Q: The target is a DUF3889 domain-containing protein from Bacillaceae: MNRILILLLLCLPAVLVQEQTQASAEAHVQSYEEYGRVAMKKTMEKYPGAQITDYLHVGKKTKGIISTETFKLVLKERGKTFEIFVYVEYNEKTKKVTNVTFKDA

The starting nanobody, numbered sequentially like the target, is: QVQLVESGGGLVQAGGSLRLSCAASGRLNGRGISGWFRQAPGKEREFVAVVLSSDILPDYAHSVKGRFTISRDNAKNTVYLQMNSLKPEDTAVYYCAVIDFLPRGRLSQYWGQGTQVTVSS

Predicted starting complex, target first:
């Protein structure tokens, strides 16, 4: 009787070990997040009839004090799906956006 | 899911004012994008005003700049469009839209049902 209860209590630590495999906290979007919001804002302005269905941060390139964040967006308009690239250029020291350009994928 | 409901539309004389409201039924985080768009009969939907989570940097269509003001009340989960000096050319269905940014780089974009604005001469 008591030894069965002890075995059940030992099984409870195995459940607690499962708690020790806690999932890592979800990492938030890094420094490009604000420029992604700028890309979305400018895309809504340029394509007011489209639904933005997905996006991908492609990468960052820096040349001197100018950095460019590149995003690929998936748009749907009138039943057609297409992709665009959005380039958000900013001054690396001030972090202020200096230009936003678009290219068809 | 978030639902957006526009209100404040109606019939107004040229030179008059209206304030549109867009209330969200669910919780939006404070880092989203809010905007107003409009569609006149026989025309494509056009951009009117867009603002990021802060009011520091709103953008306006050239045709409404100086007359329209977009603002947010985060406590009420509501976006406003103050429309002054209205013209017959402003006659359209006005839609609000919100992009909400989700974890892991995902997004959701919501549209309201629209509210009619009619400006008579």
């Amino acid at each position: 009787m008591n030894r069965i209860l002890i075995l059940l209590l030992l099984c409870l630590p195995a459940v607690l070990v499962q708690e020790q495999t806690q999932a890592s906290a979800e990492a938030h979007v890094q420094s490009y997040e604000e420029y992604g919001r700028v890309a979305m804002k400018k895309t809504m302005e340029k394509y007011p009839g489209a639904q933005i269905t997905d996006y991908l941060h492609v990468g960052k390139k820096t040349k001197g004090i100018i950095s460019t964040e590149t995003f690929k967006l998936v748009l749907k308009e009138r039943g057609k799906t297409f992709e665009i690239f959005v380039y958000v250029e900013y001054n690396e020291k001030t972090k202020k956006v200096t230009n936003v350009t678009f290219k068809d994928a | 899911q978030v639902q957006l409901v526009e209100s404040g539309g109606g019939l107004v004389q040229a030179g008059g004012s209206l304030r549109l409201s867009c209330a969200a039924s669910g919780r939006l985080n404070g880092r989203g994008i809010s905007g107003w768009f409009r569609q006149a009969p026989g025309k494509e939907r056009e951009f009117v005003a867009v603002v990021l989570s802060s009011d520091i940097l709103p953008d306006y269509a050239h045709s409404v700049k100086g007359r329209f003001t977009i603002s947010r009340d985060n406590a009420k989960n509501t976006v406003y469009l103050q429309m002054n000096s209205l013209k017959p050319e402003d006659t359209a269905v006005y839609y609000c839209a919100v992009i909400d940014f989700l974890p892991r780089g995902r997004l959701s974009q919501y549209w309201g049902q629209g509210t009619q604005v009619t400006v008579s001469s």

A: Every structure and every effect on binding described here comes from computation, not experiment.

Q: The first design has aspartate in place of CDR2's Ser54, which has no steady contact, and serine in place of CDR3's Arg104, which grazes target Glu26. Does it attach better?

A: Yes, it is predicted to, and becomes the working design. Ser104 makes no lasting contact, while Asp54 brushes target Arg37. Charge attraction may help, but contacts this faint explain little.

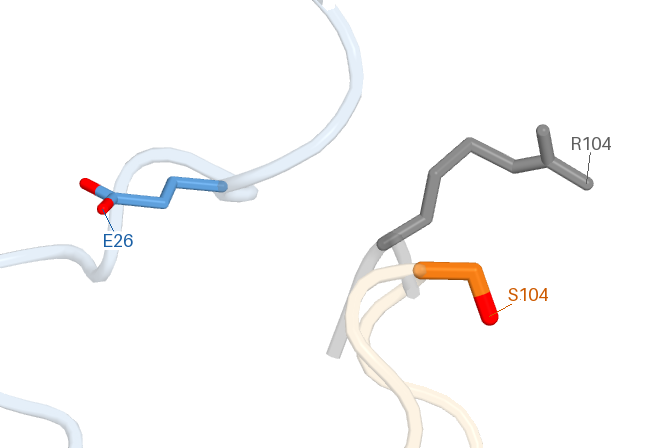
Serine in place of Arg104 near target Glu26, with the old side chain gray, the new orange and target residues blue. Throughout, dashed lines are the polar contacts of just the one model drawn; some don't hold up in repeat predictions, and the text doesn't count them.

Q: In CDR3, Ala97 grazes target Met44, and Gln109 hydrogen-bonds with target Gln51 and Ile52. Does tyrosine in place of Ala97, with tryptophan in place of Gln109, weaken or strengthen binding?

A: It greatly weakens predicted binding. No reliable pose emerges, perhaps because one or both large rings crowd the interface.

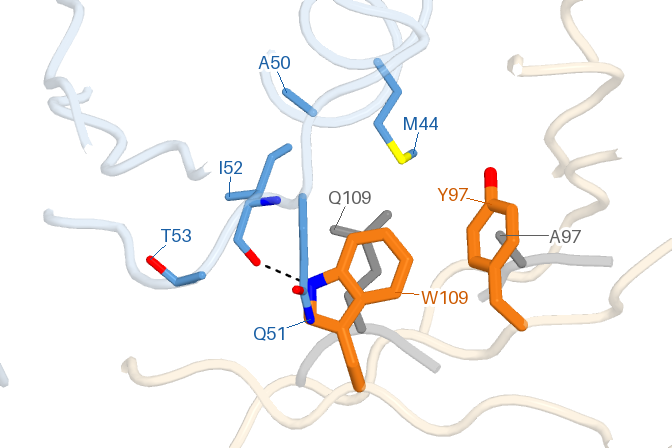
Tyrosine in place of Ala97 and tryptophan in place of Gln109, near target Met44, Gln51 and Ile52.

Q: CDR2's Asp59 forms salt bridges with target Lys41 and Lys42, beside Glu45; CDR3's Gly105 skims target Tyr55. Should glutamate in place of Asp59, with asparagine in place of Gly105, bind worse?

A: Yes, far worse in the model. Glu59 keeps the bridges, Asn105 brushes target Tyr32 and Tyr55, and binder Asp54 nears the like-charged target Glu34. These shifts hardly explain such a drop.

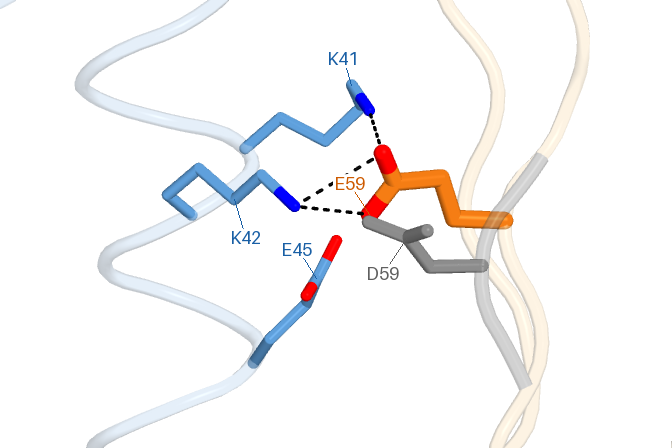
Glutamate in place of Asp59, with target Lys41, Lys42 and Glu45.

Q: CDR3's Phe101 rests against target Glu33, Met40 and Tyr55, while Gln109 holds target Gln51 and Ile52. Histidine in place of Phe101, asparagine in place of Gln109: keep or toss?

A: Toss; predicted binding falls sharply. His101 has no steady contact, Asn109 loses the backbone hydrogen bond to target Gln51, and binder Glu44 loses its salt bridge to target Arg78. A more polar ring and a shorter amide may each loosen the fit.

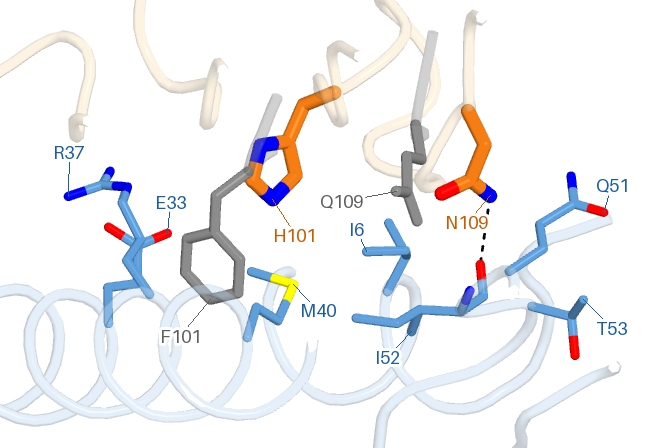
Histidine in place of Phe101 and asparagine in place of Gln109, near target Met40, Gln51 and Ile52.

Q: CDR1's Arg31 makes a backbone hydrogen bond with target Arg37 despite their like charges; CDR2's Val50 lies against target Lys41 and Glu45. Does threonine in place of Arg31, with glutamate in place of Val50, improve attachment?

A: No, predicted attachment is much poorer, and the pose is uncertain. Glu50 would put a negative charge beside target Glu45, a plausible but unproven cause.

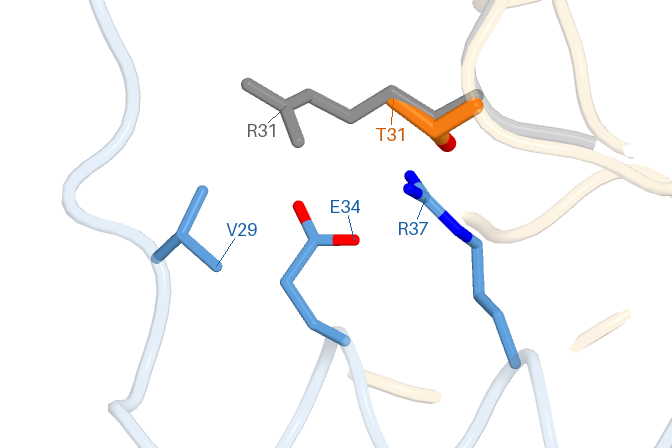
Threonine in place of Arg31, overlaid on the earlier pose near target Glu34 and Arg37.

Q: Asp59 bridges to target Lys41 and Lys42, while CDR3's Pro103 has no steady contact. Does serine in place of Asp59, with alanine in place of Pro103, strengthen or weaken binding?

A: It weakens modelled binding. Ser59 hydrogen-bonds to target Lys41 and Glu45, probably a poor trade for salt bridges. Ala103 stays free, and binder Gln109 and Trp111 lose hydrogen bonds to target Gln51.

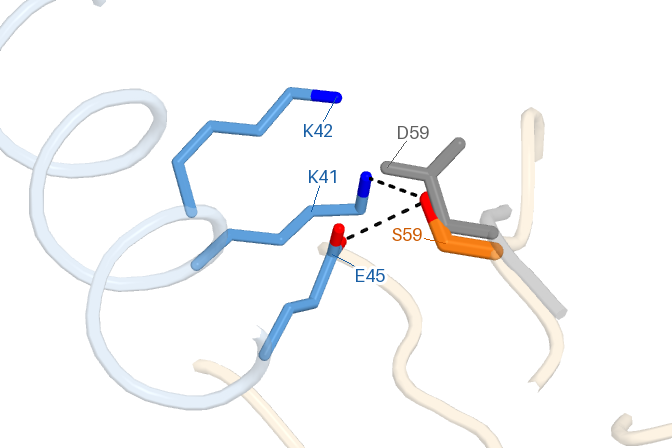
Serine in place of Asp59, with target Lys41, Lys42 and Glu45.

Q: In CDR2, Val50 touches target Lys41 and Glu45, and Leu52 touches target Arg37 and Lys41. Should glutamate in place of Val50, with aspartate in place of Leu52, fall below the working design?

A: Yes, far below in predicted binding, without a dependable pose. Arginine and lysine have greasy stems, which may need nonpolar neighbors here more than opposite charges.

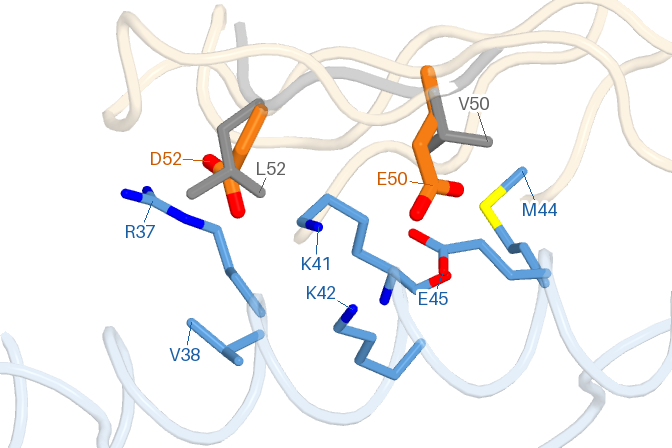
Glutamate in place of Val50 and aspartate in place of Leu52, overlaid on the earlier pose near target Arg37, Lys41 and Glu45.

Q: Arg31 sits by target Arg37, and CDR2's Ile56 has no steady contact. Aspartate in place of each: keep or toss?

A: Keep; predicted binding improves, making this the working design. Asp31 forms a salt bridge with target Arg37, while Asp56 makes no lasting contact. Turning repulsion into attraction is the likely reason, though neither mutation appears alone.

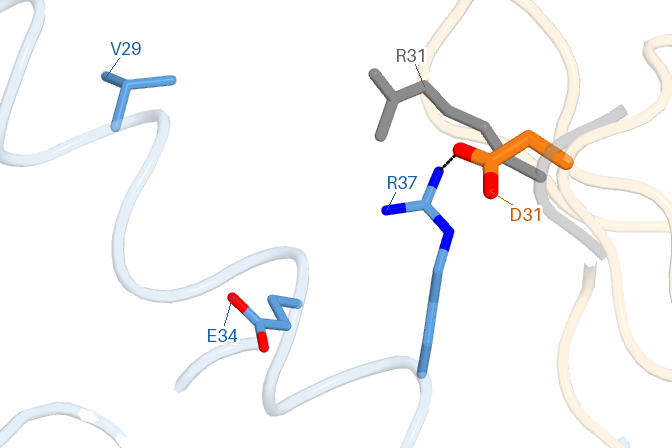
Aspartate in place of Arg31, with target Glu34 and Arg37.

Q: Leu52 leans on target Arg37 and Lys41, and Asp59 bridges to target Lys41 and Lys42. With tyrosine in place of Leu52 and glycine in place of Asp59, is attachment better?

A: No, it is expected to be far worse. Tyr52 hydrogen-bonds to target Arg37, but Asp31's salt bridge there disappears, and Gly59 cannot make any. Lost charge pairing probably contributes.

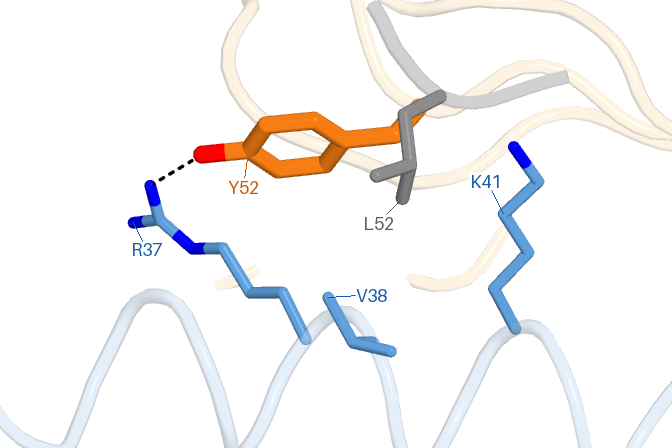
Tyrosine in place of Leu52, with target Arg37, Val38 and Lys41.

Q: CDR2's Leu57 hydrogen-bonds through its backbone to target Lys41; CDR3's Ile99 touches target Met44. Does glutamate in place of Leu57, with threonine in place of Ile99, weaken or strengthen binding?

A: Neither; the prediction is about level, so the working design stays. Glu57 keeps the backbone bond, which needs no particular side chain, and Thr99 meets target Met40 instead, perhaps an even exchange.

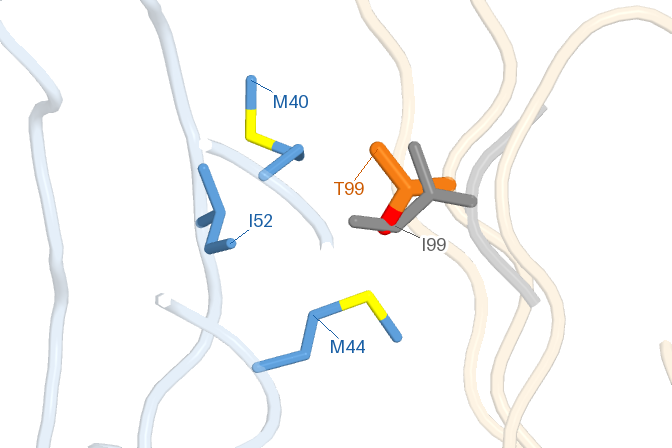
Threonine in place of Ile99, with target Met40, Met44 and Ile52.

Q: Leu52 contacts target Arg37 and Lys41; Phe101 contacts target Arg37 and Met40. Should lysine in place of Leu52, with tyrosine in place of Phe101, bind worse?

A: Yes, the model ranks it far worse and cannot place it reliably. Lys52 would face positive charges, and Tyr101 adds a hydroxyl to a largely nonpolar contact; either could hurt.

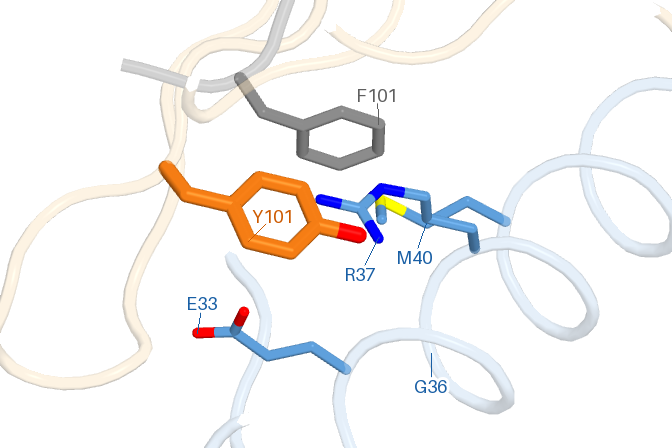
Tyrosine in place of Phe101, near target Arg37 and Met40.

Q: CDR1's Ile33 nestles against target Met40, Lys41 and Met44, and Phe101 also covers Met40. Glutamine in place of Ile33, tyrosine in place of Phe101: keep or toss?

A: Toss; computed binding drops steeply, with no trustworthy pose. Both mutations bring polar groups toward the methionines, which probably prefer hydrocarbon.

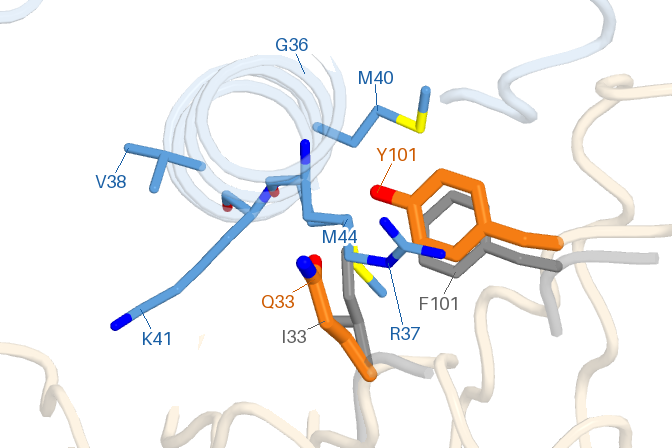
Glutamine in place of Ile33 and tyrosine in place of Phe101, overlaid on the earlier pose near target Met40, Lys41 and Met44.

Q: Leu52 and Phe101 both touch target Arg37. Does tyrosine in place of Leu52, with leucine in place of Phe101, attach better?

A: No, predicted attachment is much weaker. Tyr52 hydrogen-bonds to the target backbone at Arg37 and Val38, but Leu101 keeps only target Met40, and binder Gly105 loses a backbone bond to target Tyr55. Shape may matter here as well as greasiness.

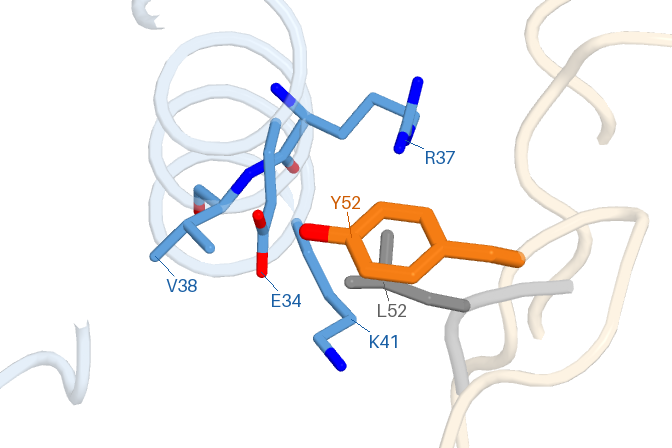
Tyrosine in place of Leu52, with target Arg37, Val38 and Lys41.

Q: CDR2's Asp55 grazes target Lys41, which Leu57's backbone also holds. Does valine in place of Asp55, with isoleucine in place of Leu57, strengthen or weaken binding?

A: Neither; modelled binding holds roughly steady, and the working design stands. Val55 has no lasting contact and Ile57 keeps the backbone bond, suggesting these side chains matter little.

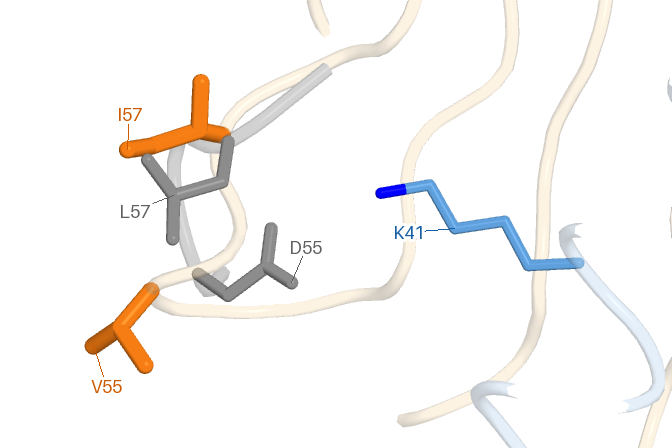
Valine in place of Asp55 and isoleucine in place of Leu57, beside target Lys41.

Q: CDR3's Leu107 touches target Met40, Ile52 and Tyr55; Gln109 bonds with target Gln51 and Ile52. Should phenylalanine in place of Leu107, with methionine in place of Gln109, bind worse?

A: No, it is predicted to bind better and becomes the working design. Phe107 extends its reach to target Thr53 and Asp54. Met109 gives up the hydrogen bond to Ile52 but keeps the backbone bond to Gln51, and lies against both and target Met44. Together they probably fill the space between helix and strand better.

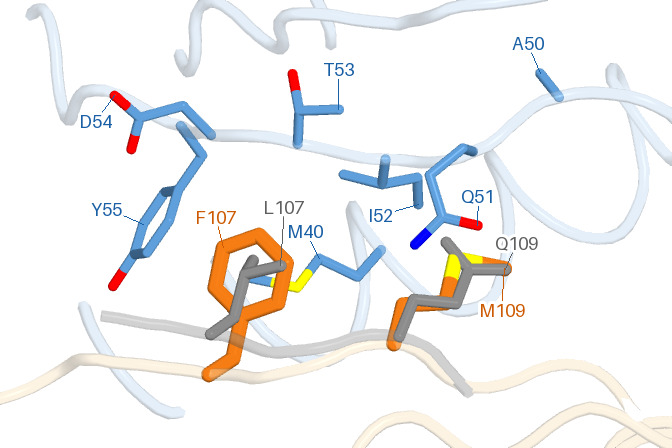
Phenylalanine in place of Leu107 and methionine in place of Gln109, with target Met40 and Gln51 through Tyr55.

Q: Leu57's backbone holds target Lys41, and Ile99 touches target Met40 and Met44. Isoleucine in place of Leu57, proline in place of Ile99: keep or toss?

A: Toss; predicted binding is far worse and no pose is convincing. Ile57 was tolerated earlier, so suspicion falls on proline, which may distort CDR3.

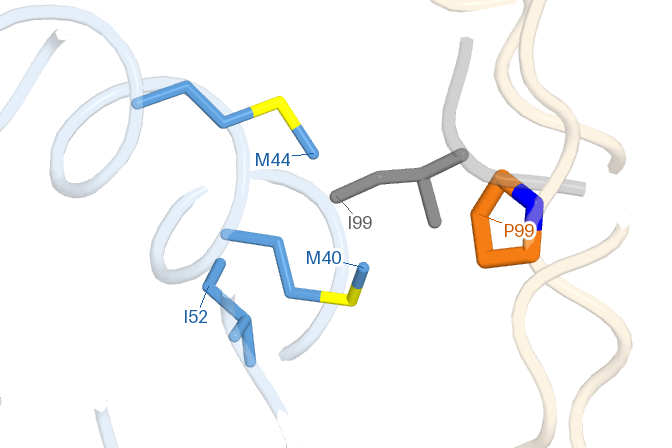
Proline in place of Ile99, near target Met40, Met44 and Ile52.

Q: Which design is best overall?

A: The one carrying Asp31, Asp54, Asp56, Ser104, Phe107 and Met109. Its predicted binding far exceeds the starting design's, with a confidently modelled interface: QVQLVESGGGLVQAGGSLRLSCAASGRLNGDGISGWFRQAPGKEREFVAVVLSDDDLPDYAHSVKGRFTISRDNAKNTVYLQMNSLKPEDTAVYYCAVIDFLPSGRFSMYWGQGTQVTVSS

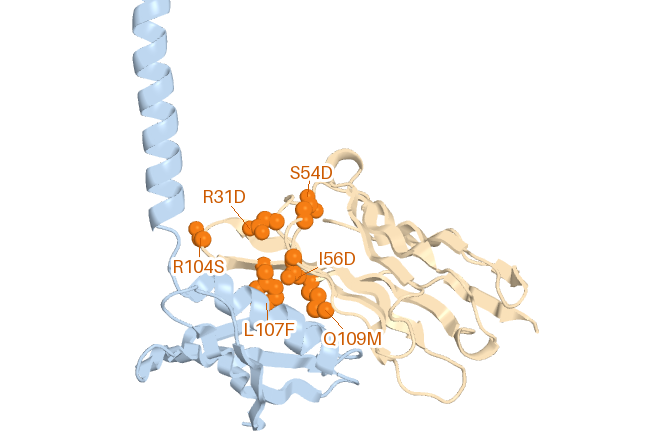
The final complex, with the target pale blue, the binder pale orange and side chains that differ from the start as orange spheres.

Q: What does this target want from a binder?

A: The predictions favor nonpolar cover for target Met40, Met44 and Ile52, supplied by binder Ile33, Phe101, Phe107 and Met109, with isoleucine or threonine at 99. Binder Val50 and Leu52 suit the stems of the helix's charged residues. Around them, acids are favored: binder Asp31 for target Arg37, Asp56 and Asp59 for target Lys41, Asp59 also for Lys42, and framework Glu44 for target Arg78. Hydrogen bonds from binder Leu57's backbone to target Lys41, and from Met109's backbone and Trp111 to target Gln51, complete the grip.

Binder side chains 55 and 57 look flexible in identity. Judging from paired mutations, the predictions disfavor charges at binder positions 50 and 52, tyrosine at 52, glutamine at 33, proline at 99, large rings at 97 and 109 together, and replacing Asp59 or Phe101.